The target was a DUF732 domain-containing protein from Mycobacterium.

Target sequence: MALLAIGYAPAPAAHADATENLLSAVAQARAGTSCGALRPNPVVDQVAAKINQSTQDYMEHRATQTPLYDPLTGLKILGYGGSKASLLQGASTSDADSIKALILQGYNKIPDCTFADIGANMQQNERTGYWLTAVVLAGP

The starting design was a helical minibinder of 68 residues: QDEFKKLMKKEIKEKFKSGGSNKRAFFNTKLAVRKDIGENMDKLSEKQAEELVKLFEDLTEKIEKKFQ

Predicted structure:
Amino acid sequence: MALLAIGYAPAPAAHADATENLLSAVAQARAGTSCGALRPNPVVDQVAAKINQSTQDYMEHRATQTPLYDPLTGLKILGYGGSKASLLQGASTSDADSIKALILQGYNKIPDCTFADIGANMQQNERTGYWLTAVVLAGP
Amino acid sequence: QDEFKKLMKKEIKEKFKSGGSNKRAFFNTKLAVRKDIGENMDKLSEKQAEELVKLFEDLTEKIEKKFQ
Repeated sequence: MALLAIGYAPAPAAHADATENLLSAVAQARAGTSCGALRPNPVVDQVAAKINQSTQDYMEHRATQTPLYDPLTGLKILGYGGSKASLLQGASTSDADSIKALILQGYNKIPDCTFADIGANMQQNERTGYWLTAVVLAGP
Repeated sequence: QDEFKKLMKKEIKEKFKSGGSNKRAFFNTKLAVRKDIGENMDKLSEKQAEELVKLFEDLTEKIEKKFQ
């Protein structure tokens, strides 16, 4: 099913566009540092999406377990070869403000040059209007 | 720093008075704090933003470990 893994086929087009905006915002912040660019990585994307979905499931009472918080466990399960990860999250009824909240949380992580890879996901909760952002930074 | 800690304490107290489980109250508080941060980030100095980031990371880690 790798072809069906155009990755975002089941996601609404608005979520895909928002995810590109999130990724671009982090890339812009990273470019202002002394570090090399973060490399988008499909495995890391899947972990960000799973974490973001777990947040939605909890918001909607579809899950009783609190949302996933540990990106490294998910990365290892999916075969990512590195041993370092950090989760950044934002939330707001404005998509731009959700991204800003995530960038602030990442103030000290985005300039950490030991991170080499990035995955991102952005979804809107239809009931509350919250834009939920998740970014996973990963490295060796 | 002290203002952020006071805000978090007040938000948590008010959520528990409204009902709901402790875990769900903390989850809702995290959403509200992220929203407030995003709405007000542009008004902070660079130094204030750095201090808030450190406090938010420390608090979030402690809360998530307590309720995970």

The site on the target spanned helices (Thr55, Tyr58, Met59, Asp97, Lys100, Ala101, Leu104, Gln105 and Tyr107), strands (Gln89 to Ser92, and Tyr130) and loops (Thr64 to Pro67, Tyr69 and Thr93). All structures and binding effects described here were predicted by computation, and none was measured in a laboratory.

In each round, a script made replacements in the current lead, meaning the best binder so far. The starting design was the first lead, although it could not be placed on the target with any confidence.

## Round 1: Lys23Val/Glu46His

With Lys23Val/Glu46His installed, the design was predicted to be an inferior binder. Helix 2 lost a positive charge to a small branched side chain, and helix 3 lost a negative charge to an imidazole ring. Neither version had a reliable position on the target, so contacts could not explain the decline.

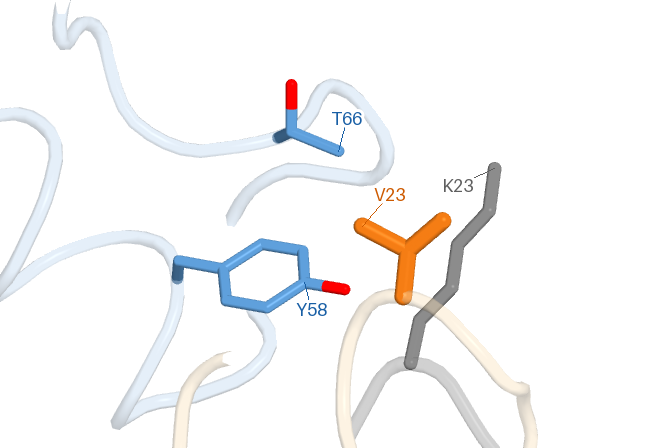
Lys23Val, with the old side chain in gray, the new one in orange, and target residues Tyr58 and Thr66 in blue. Dashes in these pictures mark polar contacts in a single prediction; a bond that most other predictions lack is treated as absent in the text.

## Round 2: Phe27Leu/Asp42Ala

Relative to the current lead, Phe27Leu/Asp42Ala seemed to disfavor complex formation in the model. The replacements removed an aromatic ring and a carboxylate from helix 2. The binding mode remained uncertain, and neither could be singled out as the cause.

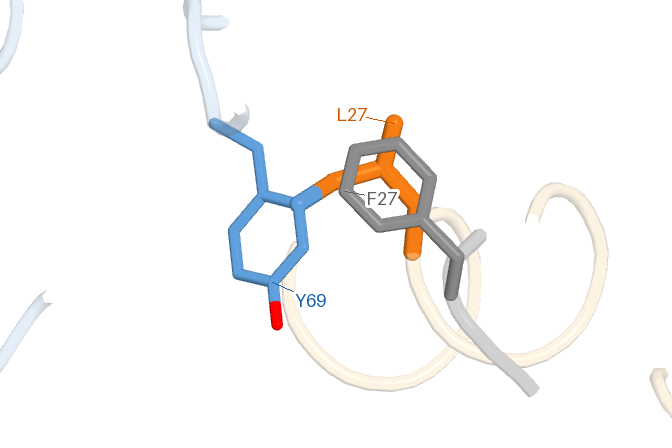
Phe27Leu near target Tyr69, with the old binder laid onto the new pose.

## Round 3: Asp42Ala/Ala49Phe

With Asp42Ala/Ala49Phe, predicted binding suffered. The same trimming of the helix 2 aspartate came with a bulky ring on helix 3. The added hydrophobic surface did not give the binder a well-defined place on the target.

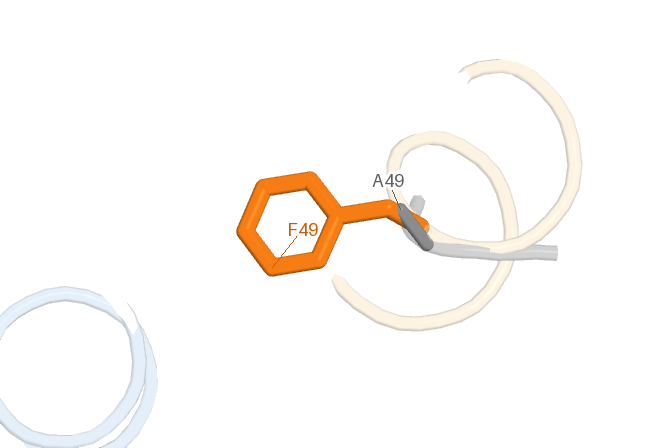
Ala49Phe, with the old binder laid onto the new pose and no target residue close enough to draw.

## Round 4: Gly38Trp/Glu64Leu

Taking the current lead as the baseline, Gly38Trp/Glu64Leu lowered computed affinity. The smallest residue became the largest on helix 2, and an acid became hydrophobic on helix 3. There were no dependable contacts from which to infer a reason.

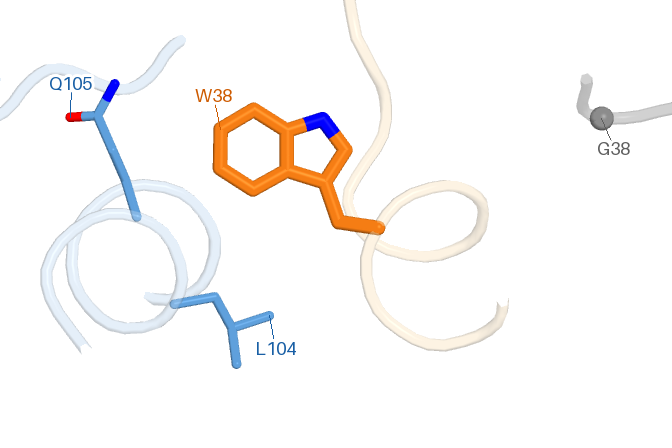
Gly38Trp near target Leu104 and Gln105, with the old binder laid onto the new pose.

## Round 5: Arg24Gln/Glu64Ala

Arg24Gln/Glu64Ala was expected to leave the binder holding the target less tightly. Each replacement removed a charge and shortened a side chain, one on helix 2 and one on helix 3. How the two proteins met was still unresolved.

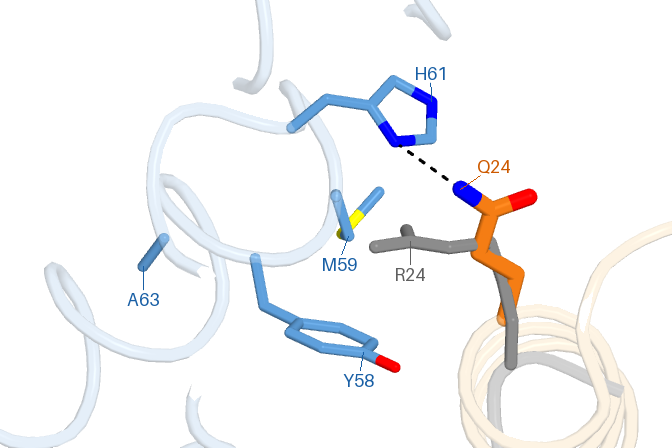
Arg24Gln with target Tyr58, Met59, His61 and Ala63.

## Round 6: Phe27Trp/Glu64Asp

Carrying Phe27Trp/Glu64Asp, the design was modelled as a poorer binder. The ring at binder position 27 grew, while the acid at position 64 became one carbon shorter. Both kept their chemical class, and no trustworthy interface emerged to account for the loss.

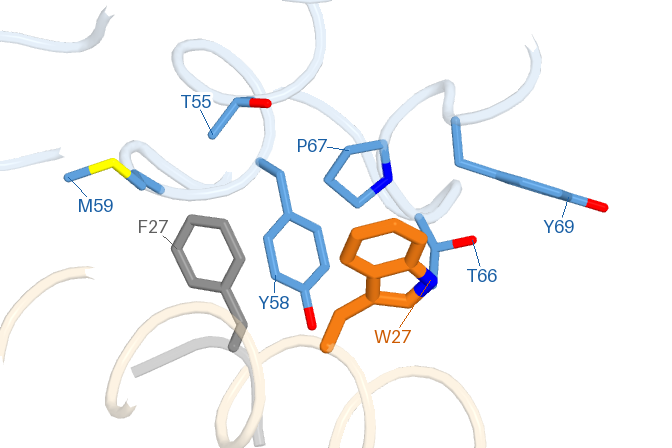
Phe27Trp among target Thr55, Tyr58, Met59, Thr66, Pro67 and Tyr69.

## Round 7: Leu31Phe/Glu57Thr

Compared with the current lead, Leu31Phe/Glu57Thr was predicted to disfavor the complex. Helix 2 gained an aromatic ring, and helix 3 traded an acid for a small polar residue. Placement was again too uncertain to interpret, and the starting design remained the current lead.

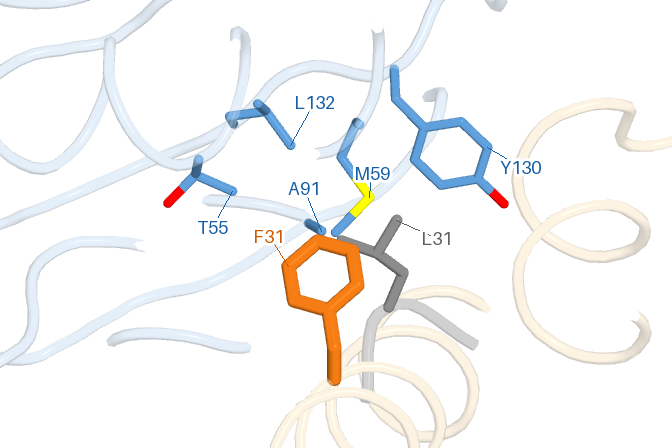
Leu31Phe among target Thr55, Met59, Ala91, Tyr130 and Leu132.

## Round 8: Arg34Met/Met41Val

With Arg34Met/Met41Val, predicted binding improved. The previously unplaced binder now took up a defined position, with both new helix 2 residues at the interface. Met34 lay across the target's strand residues Gln89, Gly90 and Ala91, and Val41 rested against target Asp97 and Lys100.

Glycine and alanine offer a shallow, uncharged surface, which plausibly suited a flexible methionine better than a charged arginine. The credit could not be divided between the replacements, and both were carried forward.

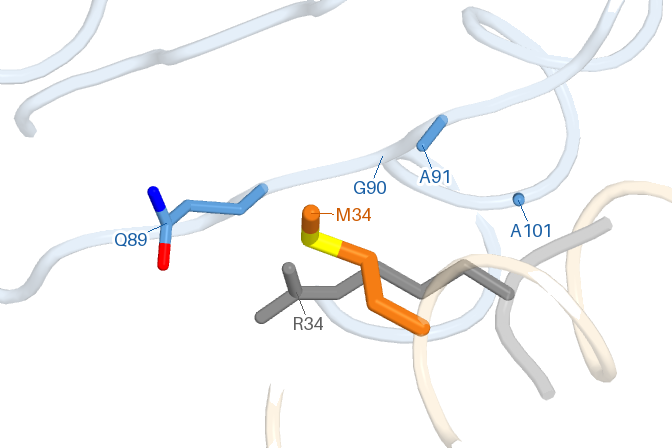
Arg34Met with target Gln89, Gly90, Ala91 and Ala101.

## Round 9: Arg24Gln/Leu31Arg

Against the current lead, Arg24Gln/Leu31Arg sharply lowered computed affinity. Binder Arg24 had hydrogen-bonded to the backbone of target Thr64 and, through its own backbone, to target Tyr58, against which binder Leu31 also packed. The variant no longer had a reliable binding mode. Putting a charge into that hydrophobic contact may have been costly, as may shortening residue 24.

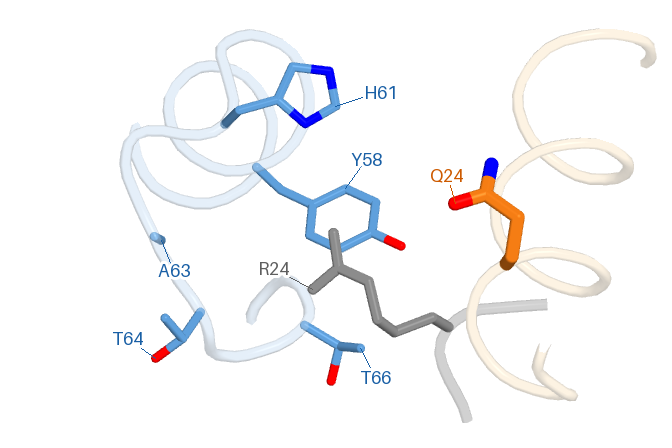
Arg24Gln near target Tyr58, Thr64 and Thr66, with the variant laid onto the earlier design's pose.

## Round 10: Phe27Leu/Glu64Leu

With Phe27Leu/Glu64Leu in place, the design was predicted to be a far inferior binder. Binder Phe27 had nestled among target Tyr58, Thr66, Pro67 and Tyr69, and binder Glu64 had leaned on Tyr69. The variant could not be placed with confidence. Leucine lacks the broad, flat face that phenylalanine presents to tyrosine and proline rings, a plausible cause that this pair did not isolate.

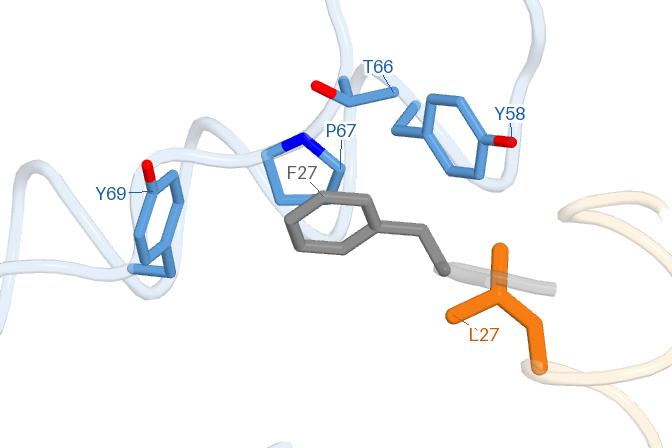
Phe27Leu among target Tyr58, Thr66, Pro67 and Tyr69, with the variant laid onto the earlier design's pose.

## Round 11: Glu46Asp/Val53Thr

Relative to the current lead, Glu46Asp/Val53Thr strongly disfavored the modelled complex. On helix 3, Glu46 had made no consistent target contact, whereas Val53 had packed against target Leu104 and Gln105. After the replacements, the binder's position became uncertain. Threonine swaps one of valine's methyl groups for a hydroxyl, but the contacts did not explain why such modest changes cost so much.

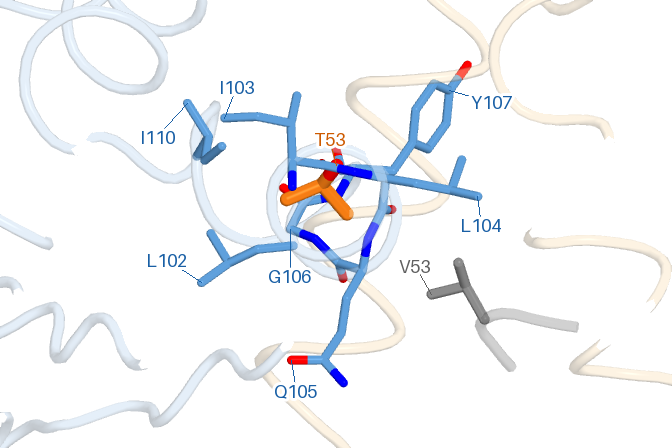
Val53Thr near target Leu104, Gln105 and Tyr107, with the variant laid onto the earlier design's pose.

## Round 12: Arg24His/Glu50Leu

For Arg24His/Glu50Leu, computed binding improved. Like the arginine before it, binder His24 hydrogen-bonded to target Tyr58 and the Thr64 backbone, but it also packed against Tyr58 and Thr66. On helix 3, Leu50 took over the glutamate's contact with target Tyr107.

Histidine's compact ring can supply packing and hydrogen bonds together, and leucine was probably a more natural partner for an aromatic surface than a carboxylate. Either could have helped, and both entered the current lead.

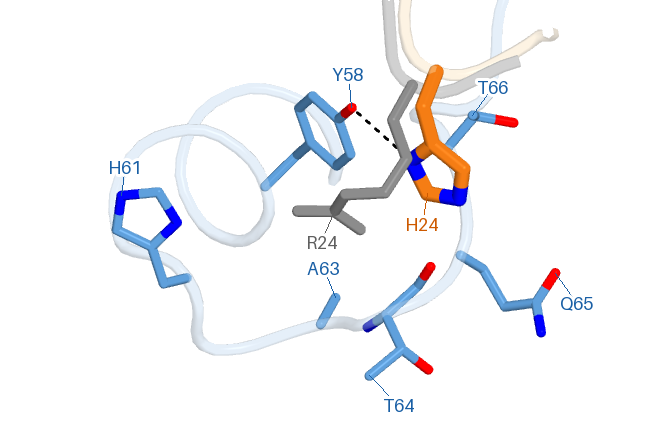
Arg24His with target Tyr58, His61 and Ala63 to Thr66.

## Round 13: Asp42Ser/Glu64Leu

With the current lead as the baseline, Asp42Ser/Glu64Leu greatly raised predicted affinity. Binder Asp42 had formed a salt bridge with target Lys100, but it also sat near the like charge of target Asp97. Ser42 gave up the bridge and hydrogen-bonded to Asp97. Binder Leu64 packed against target Tyr69, which Glu64 had by then only grazed. Elsewhere, binder Lys54 gained packing with target Tyr107, and binder Asn28 lost a hydrogen bond to target Tyr58.

Relief of repulsion and better hydrophobic contact were both plausible contributors, and both replacements were kept. Glu64Leu had also appeared in two losing pairs, a reminder that a pair's result need not apply to each member.

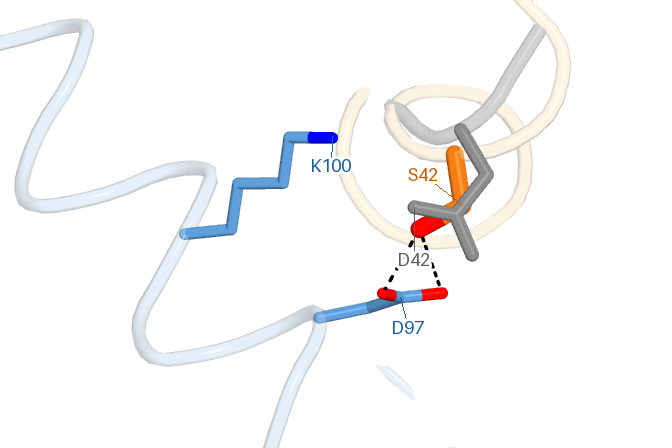
Asp42Ser with target Asp97 and Lys100.

## Round 14: Glu39Leu/Leu50Tyr

By prediction, Glu39Leu/Leu50Tyr left the binder less tightly bound. Binder Glu39 had hydrogen-bonded to target Ser92 and Thr93, including the Thr93 backbone, and packed against Thr93 and Tyr130. Leu39 kept only the Thr93 packing, while binder Tyr50 still met target Tyr107.

The binder also lost the His24 backbone bond to Tyr58 and the Lys54 contact with Tyr107, although Asn28 regained its bond to Tyr58. Depriving the target's hydroxyl groups of a partner at position 39 was a likely cost, though the larger residue 50 may have contributed.

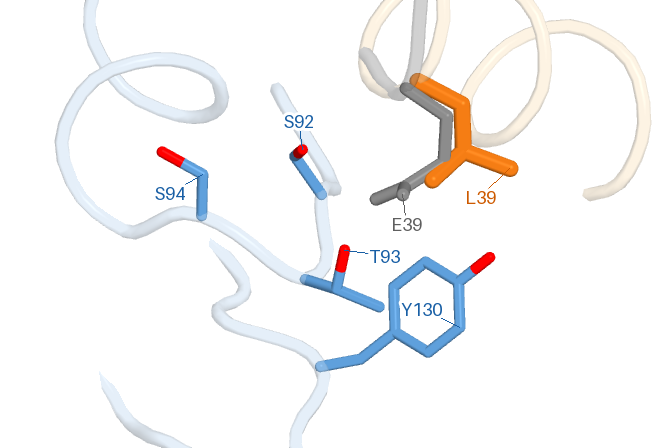
Glu39Leu with target Ser92, Thr93, Ser94 and Tyr130.

## Round 15: Phe27Met/Lys35Phe

With Phe27Met/Lys35Phe installed, the design was computed to be a much poorer binder. Met27 retained contact with target Thr66 and Pro67 but lost both Tyr58 and Tyr69. Binder Lys35 had lain along target Met59 and Tyr130, whereas Phe35 met Ala91 instead. Target Tyr58 again lost its bond to the binder's His24 backbone and gained one to Asn28. Both new side chains were hydrophobic, which suggested that shape and reach mattered beyond hydrophobicity alone.

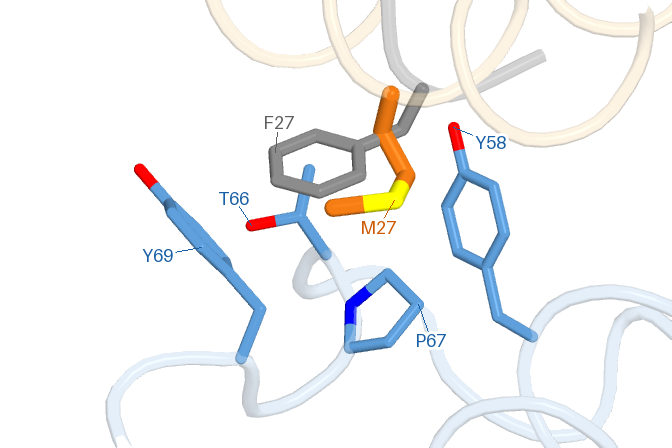
Phe27Met with target Tyr58, Thr66, Pro67 and Tyr69.

## Round 16: Glu39Phe/Ala49Glu

Compared with the current lead, Glu39Phe/Ala49Glu was predicted to disfavor complex formation severely. The variant had no dependable orientation on the target. A phenylalanine side chain could not reproduce Glu39's hydrogen bonds to target Ser92 and Thr93. Binder Ala49 had only brushed target Leu104, and a larger, charged residue beside that leucine may have added to the damage.

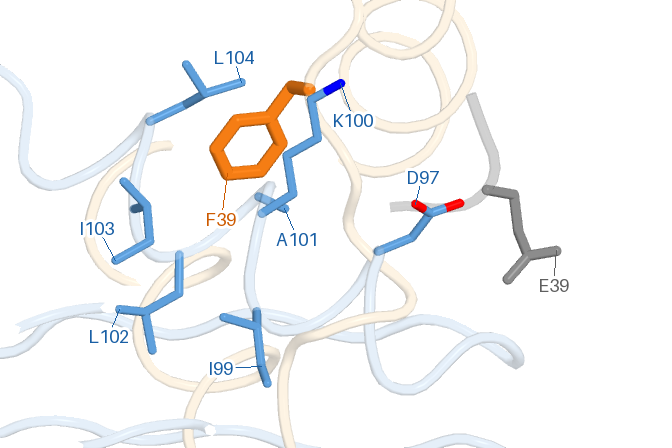
Glu39Phe with target Asp97 and Ile99 to Leu104, the variant being laid onto the earlier design's pose.

## Round 17: Val41Tyr/Ser42Asn

With Val41Tyr/Ser42Asn, modelled binding suffered heavily. Binder Tyr41 preserved the valine's packing against target Asp97 and Lys100 and added a hydrogen bond to Asp97. Asn42, however, lost the serine's bond to Asp97 and made only marginal contact. This exchange of bonds did not explain so large a drop, though two bigger neighboring side chains may have fitted poorly.

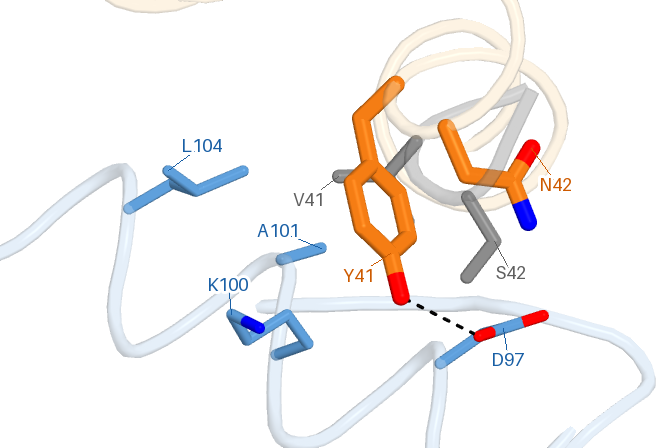
Val41Tyr/Ser42Asn with target Asp97, Lys100, Ala101 and Leu104.

## Round 18: Glu39Asn/Glu57Val

Against the current lead, Glu39Asn/Glu57Val raised predicted affinity. Binder Asn39 kept the glutamate's hydrogen bonds to target Ser92 and Thr93 and added one to Tyr130. It still packed against Tyr130, though no longer against Thr93. On helix 3, Glu57 had skimmed target Gln105, and Val57 lightly touched both Gln105 and Tyr107.

An amide can both donate and accept hydrogen bonds, which probably suited this hydroxyl-rich patch. The pair also removed two negative charges, so the gain could not be assigned to Asn39 alone. Both were carried forward.

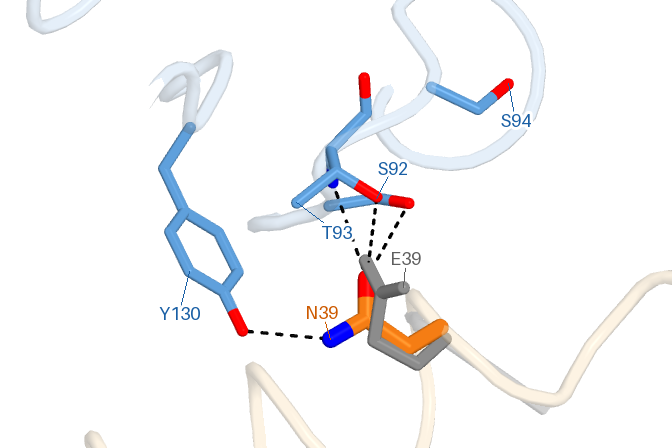
Glu39Asn with target Ser92, Thr93, Ser94 and Tyr130.

## Round 19: Lys5Arg/Val53Thr

Lys5Arg/Val53Thr was expected to leave the binder bound about as tightly as before. Position 5, on helix 1, had no lasting target contact with either side chain. Thr53 packed against target Leu104 and Gln105 just as the similarly shaped valine had, and the current lead was retained. This tolerance suggested that the loss in round 11 depended on Glu46Asp or on the earlier binder's context.

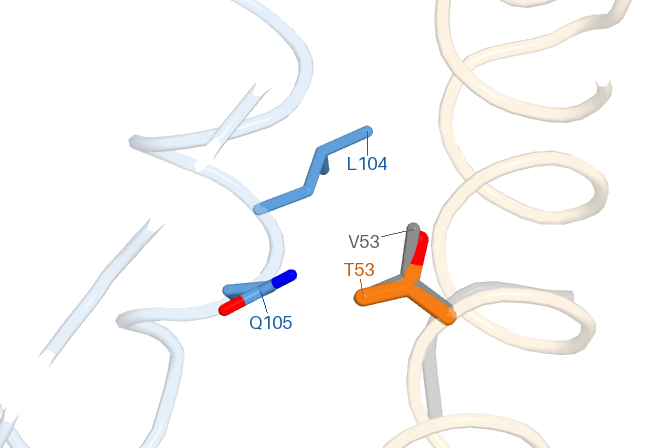
Val53Thr with target Leu104 and Gln105.

## The resulting design

The best design overall came from round 18: QDEFKKLMKKEIKEKFKSGGSNKHAFFNTKLAVMKDIGNNVSKLSEKQALELVKLFVDLTEKILKKFQ

It carried Arg24His/Arg34Met/Glu39Asn/Met41Val/Asp42Ser/Glu50Leu/Glu57Val/Glu64Leu. It was predicted to bind far better than the start, through a confidently modelled interface on helices 2 and 3.

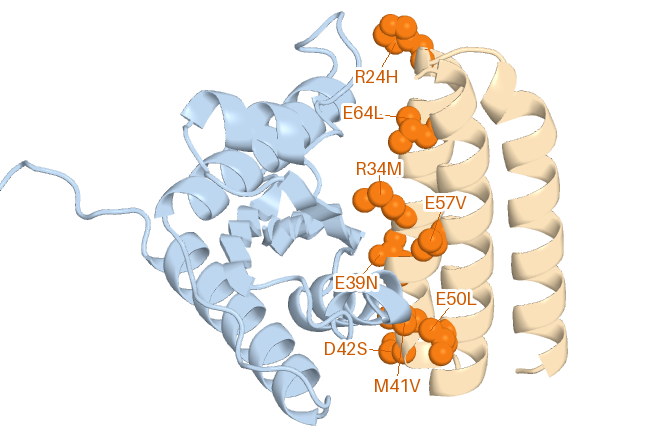
The final complex, with the target in pale blue, the binder in pale orange and side chains that differ from the start as orange spheres.

## What the predictions favored

Binder helix 2 carried most of the interface. Around target Tyr58 and the adjoining loop, the predictions favored histidine at binder position 24 for packing and hydrogen bonds, phenylalanine at 27 to span Tyr58 and Tyr69, and leucine at 31 against Thr55, Tyr58 and Met59. Along the target's strands, they favored methionine at 34, a long lysine at 35 and a small amide at 39 for Ser92, Thr93 and Tyr130. Binder Lys30 and the Gly38 backbone added hydrogen bonds to target Gln89 and Ser92, respectively. Facing target Asp97 and Lys100, compact neutral residues did best, namely valine at 41 and serine at 42.

On helix 3, the favored side chains were aliphatic: leucine at 50 against target Leu104 and Tyr107, leucine at 64 against Tyr69, and valine at 53 against Leu104 and Gln105, where the final design also tolerated threonine.

Because replacements came in pairs, each preference remained an inference. The predictions argued against replacing the binder's Phe27, putting a charge at 31 or 49, placing an acid at 42 beside target Asp97, making 39 hydrophobic, or enlarging 41 and 42 together.